# Shaping a nanobody against ribosomal protein RpS20

This site on RpS20, a protein of the eukaryotic small ribosomal subunit, posed a mixed chemical problem. A helix, a loop and a neighbouring strand offered hydrophobic side chains, charges of both signs and exposed backbone groups. A binder had to cover the greasy surface without stranding polar atoms, which need new partners once water is displaced.

The structures and outcomes described here all came from computer prediction, and none was measured in an experiment.

Target sequence: MSYAMKDGKGATEEAPTAHRIRITLTSRNVKSLEKVCADLIKGAKEKTLKVKGPVRMPTKMKIHKRLIDLVSPSEIVKQITSISIEPGVEVEVTIADA

Starting nanobody (VHH) sequence: QVQLQESGGGLVQAGGSLRLSCTASGRDPLILSTGWFRQAPGKEREFVATVRDLRGPTDYADSVKGRFTISRDNAKNTVYLQMNSLKPEDTAVYYCAASRAINATDEEYYGYWGQGTQVTVSS

In silico complex, binder last:
């Protein structure tokens, strides 16, 4: 299923445009969170992306949070996030430099 | 831009079944999941189900587990909600929504919304 959501611009060219992408992960289960972070970073490195993180954010109300930053075309981010992610880990993808 | 259009709502007897459809047009390559929410009269909109745009597990609100099934047909850009064993408390407007998040149950993560389709379950 293909969607269009207007955001900053960079998606008008034919060639893949790399974006500054932030992946924010949250979970009440730190073991699950660390596993998903490791799997995403592994996938990103296999795609030869430069990866920063995971960065641990302050824990609020027993919810653990990690940030992973990438410079990547959108299609590659979609491939990296295609791994199995258990329901207790919430993953949000945002464009950081918009 | 993505536009979402729901269909398949209607009136059904308790114990019956309906299948809702959500067809997407347009493009956003960072959309990762599609979900269904519902809003009964006088109540806040609540999460029903979500499915990954690519292969991956589905998730459901506890109130619908075992009765509702979310699925997708990539060739048709369509997500379905099969609703079985319907109860009067399932009466609501059902909304299709798309998100750049995975496993999100909070409507704030959903950036695209359809207009909604009414489901009414009579006793």

Residues are numbered sequentially along each chain, without an antibody numbering scheme. In the starting model, the nanobody's CDR1 lay against the target helix, CDR2 met the end of that helix and the following loop, and CDR3 ran along the loop and strand beyond. Each round mutated the parent, meaning the best design up to that point, and was judged against it.

## Round 1: N103R

With N103R in CDR3, predicted affinity was far lower. The parent's Asn103 had hydrogen-bonded to the backbone of target Ile85, Glu86 and Val89 while resting against Pro87. The mutant could not be placed on the target with confidence. Arginine might seem a natural partner for an acidic loop, but these bonds were to the main chain, and a short amide probably fitted where a long, charged group could not. The starting design remained the parent.

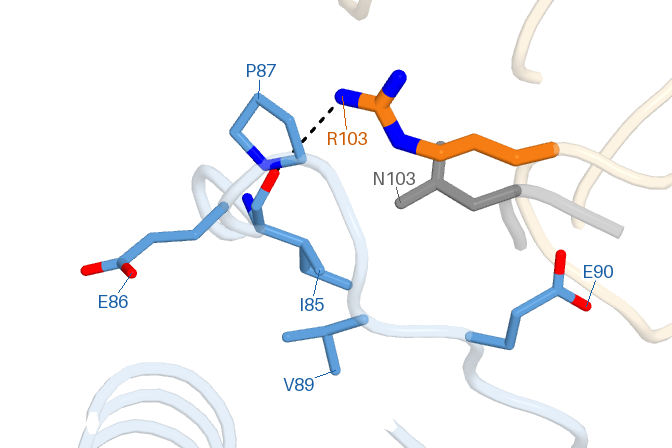
N103R beside target Ile85, Glu86, Pro87, Val89 and Glu90, with the old side chain gray, the new one orange and target residues blue. Dashes in these pictures mark polar contacts in a single prediction; only those that persist from model to model count as bonds in the text.

## Round 2: R52L

The CDR2 mutation R52L lowered predicted affinity and was dropped. Arg52 had donated hydrogen bonds to the backbone of target Thr81 and Ile83, where the helix gives way to the loop. Leucine has no side-chain donor and made no lasting contact. The nanobody settled differently, its Arg55 bonding to the backbone of target Ser82 and its Ile102 touching target Thr81, but this apparently did not repay the loss.

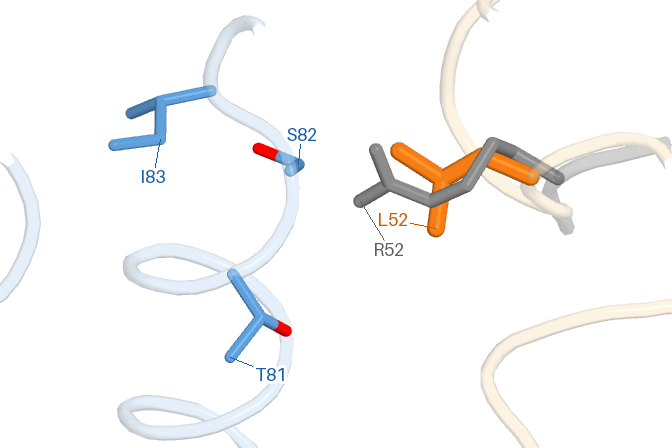
R52L near target Thr81, Ser82 and Ile83.

## Round 3: R52L/L54E

Combining R52L/L54E sent predicted affinity far below the parent's, and both were discarded. Besides giving up the Arg52 bonds, the pair removed CDR2 Leu54, which had lain against target Lys78 and Ser82. No reliable complex emerged. Since R52L alone had been less damaging, the glutamate probably added harm in this background, perhaps because covering the hydrocarbon stem of the lysine mattered more than approaching its charge.

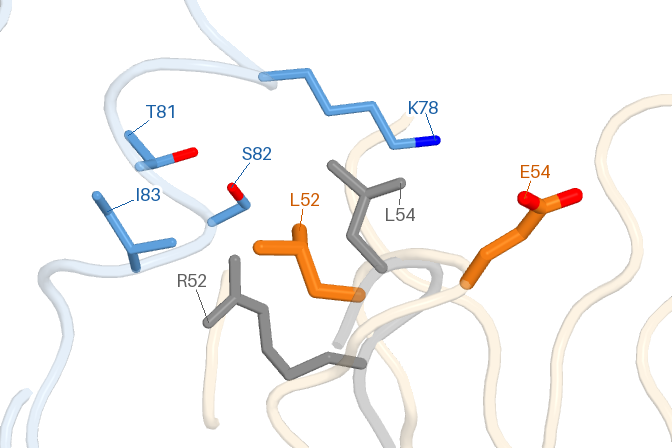
R52L/L54E with target Lys78, Thr81, Ser82 and Ile83.

## Round 4: R52Y/Y112I

Predicted affinity decreased sharply with R52Y/Y112I, so the parent stayed. Tyr112 in CDR3 had no persistent contact with the target, whereas Arg52 had its backbone bonds, and the mutant's placement was uncertain. A rigid phenol may be a poor substitute for a flexible guanidinium, but Tyr112 could also have supported its own loop. The two effects could not be separated.

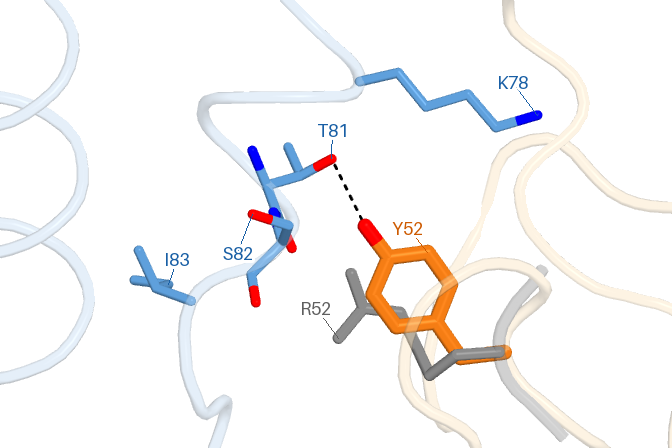
R52Y near target Lys78, Thr81, Ser82 and Ile83.

## Round 5: A101Y

A101Y gave a much lower predicted affinity and was not kept. Ala101 had touched target Glu92, sitting between CDR3 residues 100 and 102, whose backbones paired with target Val93 and Val91. With tyrosine there, the model found no dependable binding arrangement. Backbone pairing holds two chains close together, so the ring may simply have lacked room.

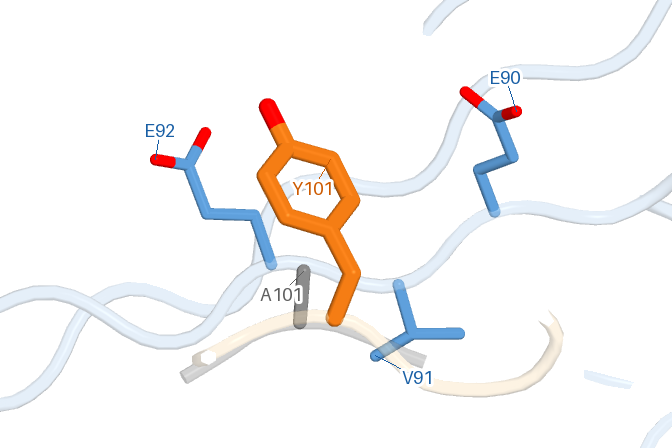
A101Y beside target Glu90, Val91 and Glu92.

## Round 6: A98S

After A98S, predicted affinity was essentially unchanged. Neither alanine nor serine at this position near the base of CDR3 engaged the target consistently. The added hydroxyl seemed to be tolerated without offering anything, and the parent kept Ala98.

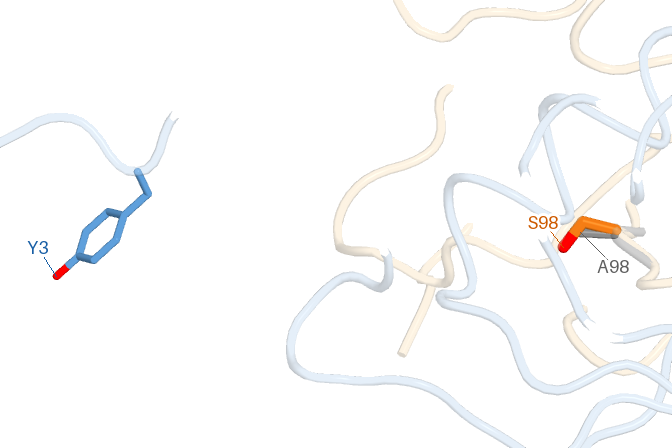
A98S, shown with target Tyr3.

## Round 7: N103W

Predicted affinity fell steeply with N103W, which was set aside. As in round 1, the mutation removed the amide that had bonded to the backbone of target Ile85, Glu86 and Val89, and no trustworthy complex resulted. Tryptophan can donate a hydrogen bond, but from a broad, rigid ring. The loop appeared to need a donor of suitable size and geometry.

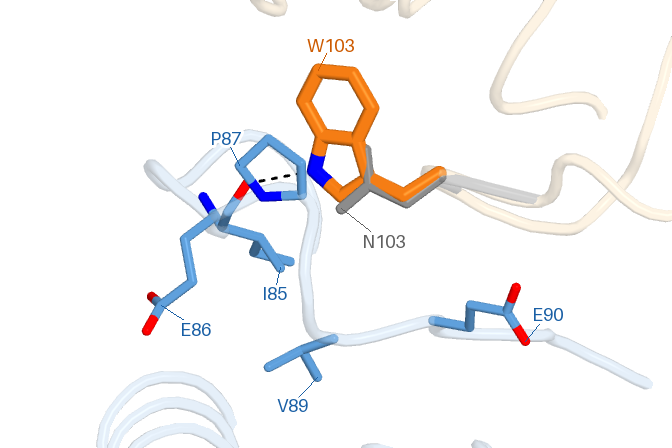
N103W with target Ile85, Glu86, Pro87, Val89 and Glu90.

## Round 8: A101F/N103V

The pair A101F/N103V left predicted affinity far lower, and neither mutation was retained. Phenylalanine replaced the small methyl next to target Glu92, while valine removed the amide facing the target loop. The binding mode was unresolved. Crowding at 101 and lost hydrogen bonds at 103 would both fit the earlier rounds, though their shares were unknown.

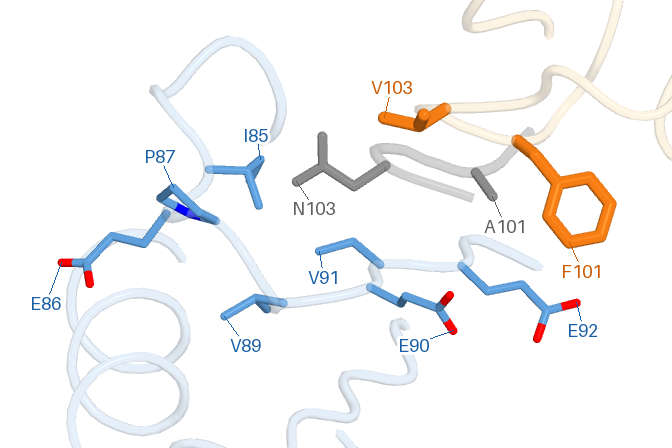
A101F/N103V along target Ile85, Glu86, Pro87 and Val89 through Glu92.

## Round 9: Y109K

Y109K increased predicted affinity, and this design became the parent. Tyr109 in CDR3 had hydrogen-bonded to target Glu90 and leaned against Glu90 and Glu92. Lysine formed salt bridges with both glutamates while staying in close contact with Glu92. Alternate residues of a strand point the same way, so these carboxylates formed an acidic patch, which a flexible positive side chain probably complemented better than a neutral ring.

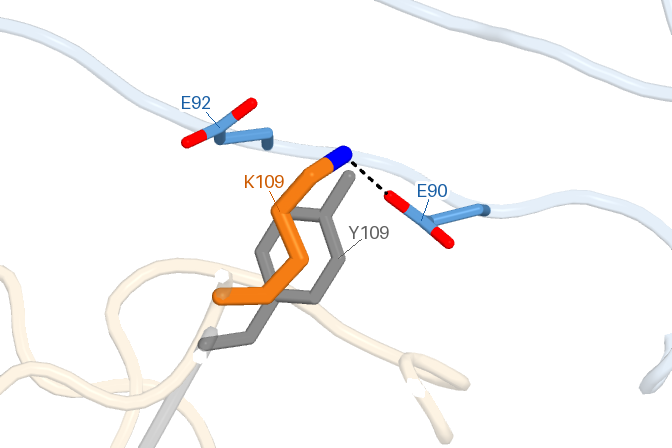
Y109K with target Glu90 and Glu92.

## Round 10: L32I/R100M

Against the new parent, L32I/R100M had a much lower predicted affinity and was abandoned. Leu32 in CDR1 had nestled against target Lys78 and Val93, and the backbone of CDR3 Arg100 had paired with that of Val93. The mutant could not be docked convincingly. Isoleucine branches closer to the backbone than leucine, and methionine lacks arginine's charge. Either change might have disturbed this region.

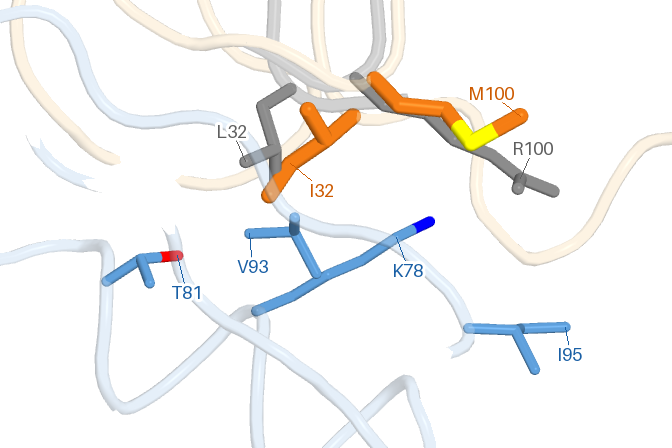
L32I/R100M near target Lys78, Thr81, Val93 and Ile95.

## Round 11: D53E/N103V

A large decrease in predicted affinity followed D53E/N103V, leaving the parent in place. CDR2 Asp53 had formed a salt bridge with target Lys78, but the longer glutamate only lay against it. Val103 lost the asparagine's bonds to the backbone of target Glu86 and Val89, along with its contact with Pro87.

The nanobody also moved. Its Ile102 gained contacts with target Thr81, Ile85 and Val91, while its Ile31 lost a backbone hydrogen bond to target Lys78, and its Ala104 and Lys109 lost packing against target Glu90 and Glu92, respectively. Extra hydrophobic contact apparently could not offset these losses, although neither mutation could be blamed alone.

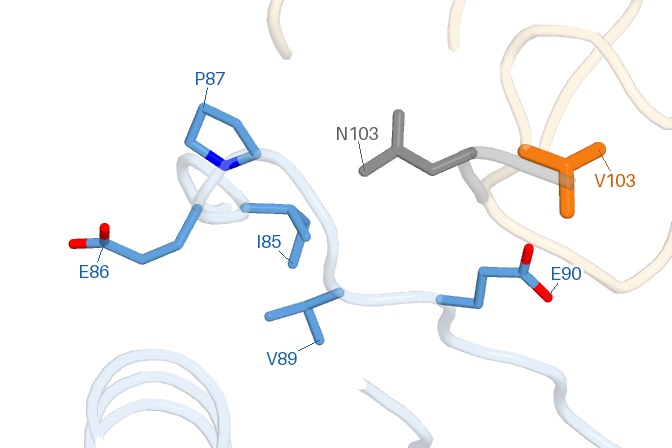
N103V beside target Ile85, Glu86, Pro87, Val89 and Glu90.

## Round 12: A104H

With A104H, predicted affinity was lower, and the mutation was not carried forward. Ala104 in CDR3 had touched target Glu90. Histidine kept that contact and added a hydrogen bond, and binder Ile102 gained packing against target Val91. However, binder Lys109 lost its salt bridge to Glu90, and binder Arg52 lost its bond to the backbone of target Ile83. The histidine may have competed with the lysine for the same carboxylate, so that a new bond displaced a more useful one.

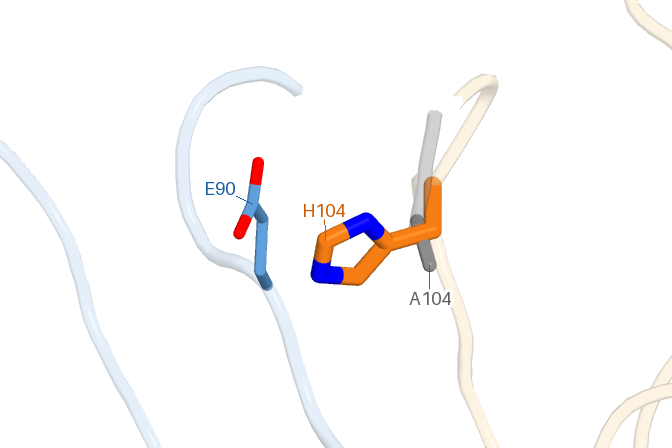
A104H next to target Glu90.

## Round 13: L30R

L30R reduced predicted affinity greatly and was rejected. Leu30 in CDR1 had fitted among target Ser74, Val77, Val93 and Ile95, spanning helix and strand. Arginine only grazed Ile95. Binder Pro29, Asn103 and Lys109 also lost packing contacts, while binder Pro57 gained one with target Ile85. This mostly hydrophobic patch probably offered a charged group nothing in exchange for giving up its water.

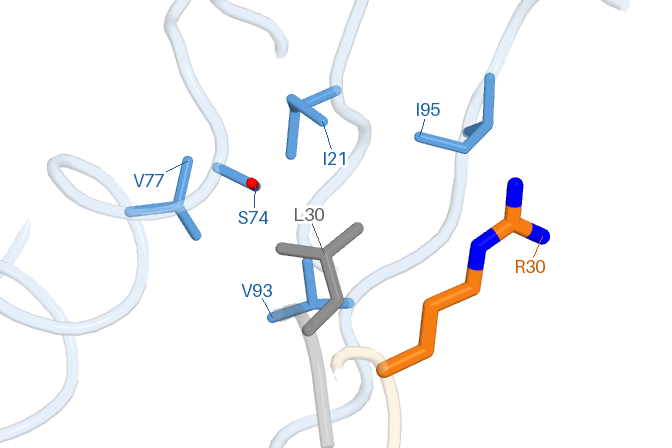
L30R among target Ile21, Ser74, Val77, Val93 and Ile95.

## Round 14: R100V

Predicted affinity was far lower with R100V, so Arg100 stayed. Valine preserved the backbone pairing with target Val93, and the only contact lost was between binder Leu30 and target Val77. The contacts did not explain so large a drop. Arginine may have supported the binder's loops or favored the acidic strand from a distance, either of which would also fit round 10.

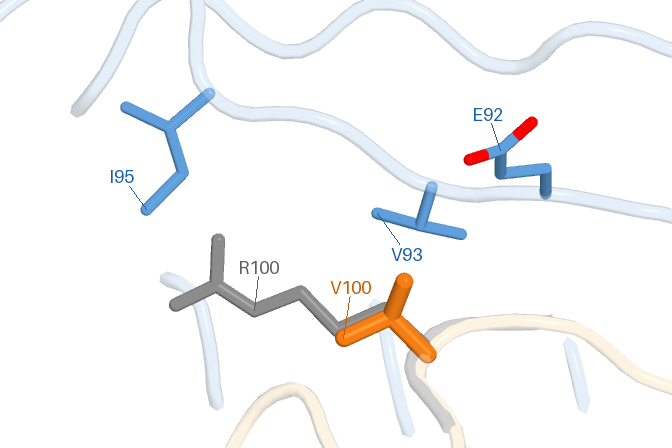
R100V with target Glu92, Val93 and Ile95.

## Round 15: P29E

P29E made little difference to predicted affinity, and the parent was retained. Pro29 in CDR1 had rested against target Ser74, whereas glutamate brought a negative charge close to target Glu75. Such repulsion is usually unfavorable, but at the rim of an interface water can screen it, which may explain the tolerance.

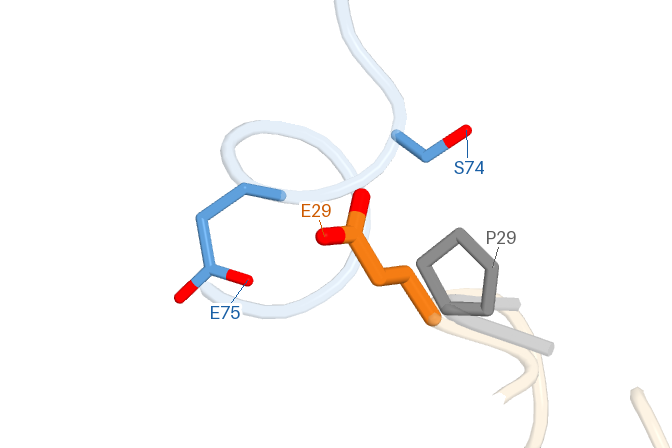
P29E near target Ser74 and Glu75.

## Round 16: L32N

The mutation L32N caused a large decrease in predicted affinity and was discarded. Where leucine had fitted against target Lys78 and Val93, asparagine merely brushed these and Thr81. Binder Leu30 also lost contact with target Val77, although binder Ile102 gained contact with target Val91. The smaller, polar amide probably filled this space poorly. Leucine's particular shape may matter too, though isoleucine was only tried alongside another mutation.

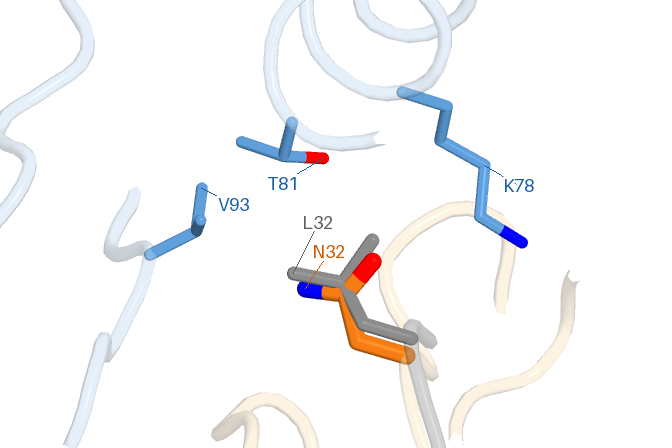
L32N with target Lys78, Thr81 and Val93.

## Round 17: R27L

Predicted affinity held about level with R27L. Neither residue at this CDR1 position kept a regular contact with the target in this comparison, which was consistent with the exchange of a charged side chain for a hydrophobic one having little effect. The parent kept Arg27.

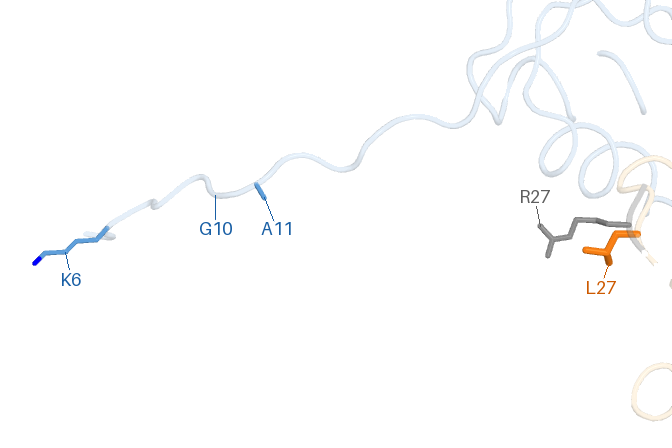
R27L, shown with target Lys6, Gly10 and Ala11.

## Round 18: P57V/T105R

With P57V/T105R, predicted affinity was higher, and both mutations were carried forward. Pro57 in CDR2 had only skimmed target Ile85, and Val57 made no sustained contact. Neither threonine nor arginine at CDR3 position 105 held one either. The gain in contacts came from binder Arg55, which now hydrogen-bonded to the backbone of target Ser82 and lay against Ser82 and Ile83. Removing proline may have let CDR2 relax toward the target, or the added positive charge may have suited the acidic surface. Neither mutation was tested alone.

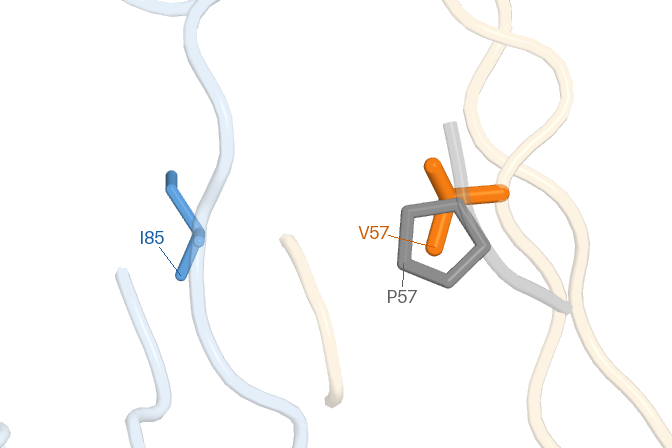
P57V near target Ile85.

## The resulting design

The best design overall carried P57V/T105R/Y109K. Its predicted affinity was far higher than that of the starting nanobody, and its interface was modelled with confidence.

Final sequence: QVQLQESGGGLVQAGGSLRLSCTASGRDPLILSTGWFRQAPGKEREFVATVRDLRGVTDYADSVKGRFTISRDNAKNTVYLQMNSLKPEDTAVYYCAASRAINARDEEKYGYWGQGTQVTVSS

In this model, binder Arg55 extended its contact to target Ser84. Binder Arg27 also formed a salt bridge with target Glu75, although round 17 had given no sign that this arginine was needed.

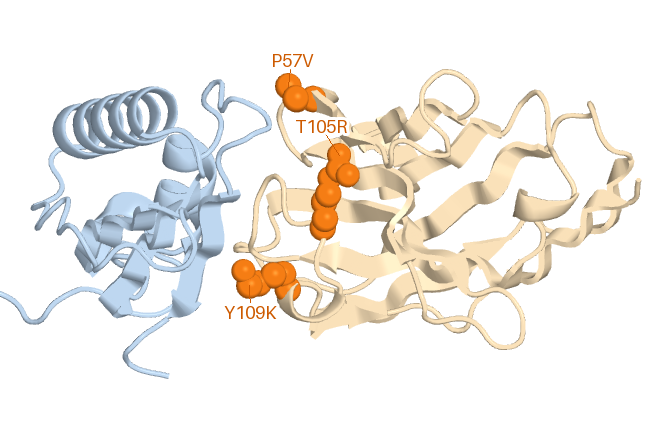
The final complex, with the target pale blue, the binder pale orange and side chains that differ from the start as orange spheres.

## What this target wants from a binder

The predictions favored hydrophobic side chains against the target's helix and adjoining strand: binder Leu30 on the patch formed by target Val77, Val93 and Ile95, and binder Leu32 beside target Lys78. Binder Leu54 and Asp53 also met that lysine, by packing and by a salt bridge, but they were only changed in combination with other mutations.

For the target's exposed backbone, the predictions favored well-fitted donors, with binder Arg52 at target Thr81 and Ile83, and the compact binder Asn103 at target Glu86 and Val89. Along the strand, they favored backbone pairing through binder Arg100 and Ile102, small alanines at 101 and 104, and a lysine at 109 bridging target Glu90 and Glu92. Arginine at 100 was preferred for reasons the contacts left unclear.

The changes to avoid, according to the models, were charged or polar residues at 30 and 32, bulk at 101, 103 or 104, and loss of the donors at 52 and 103. Binder positions 27, 29 and 98 tolerated the substitutions tried. A new contact was a poor guide to predicted affinity whenever it came at the cost of these established ones.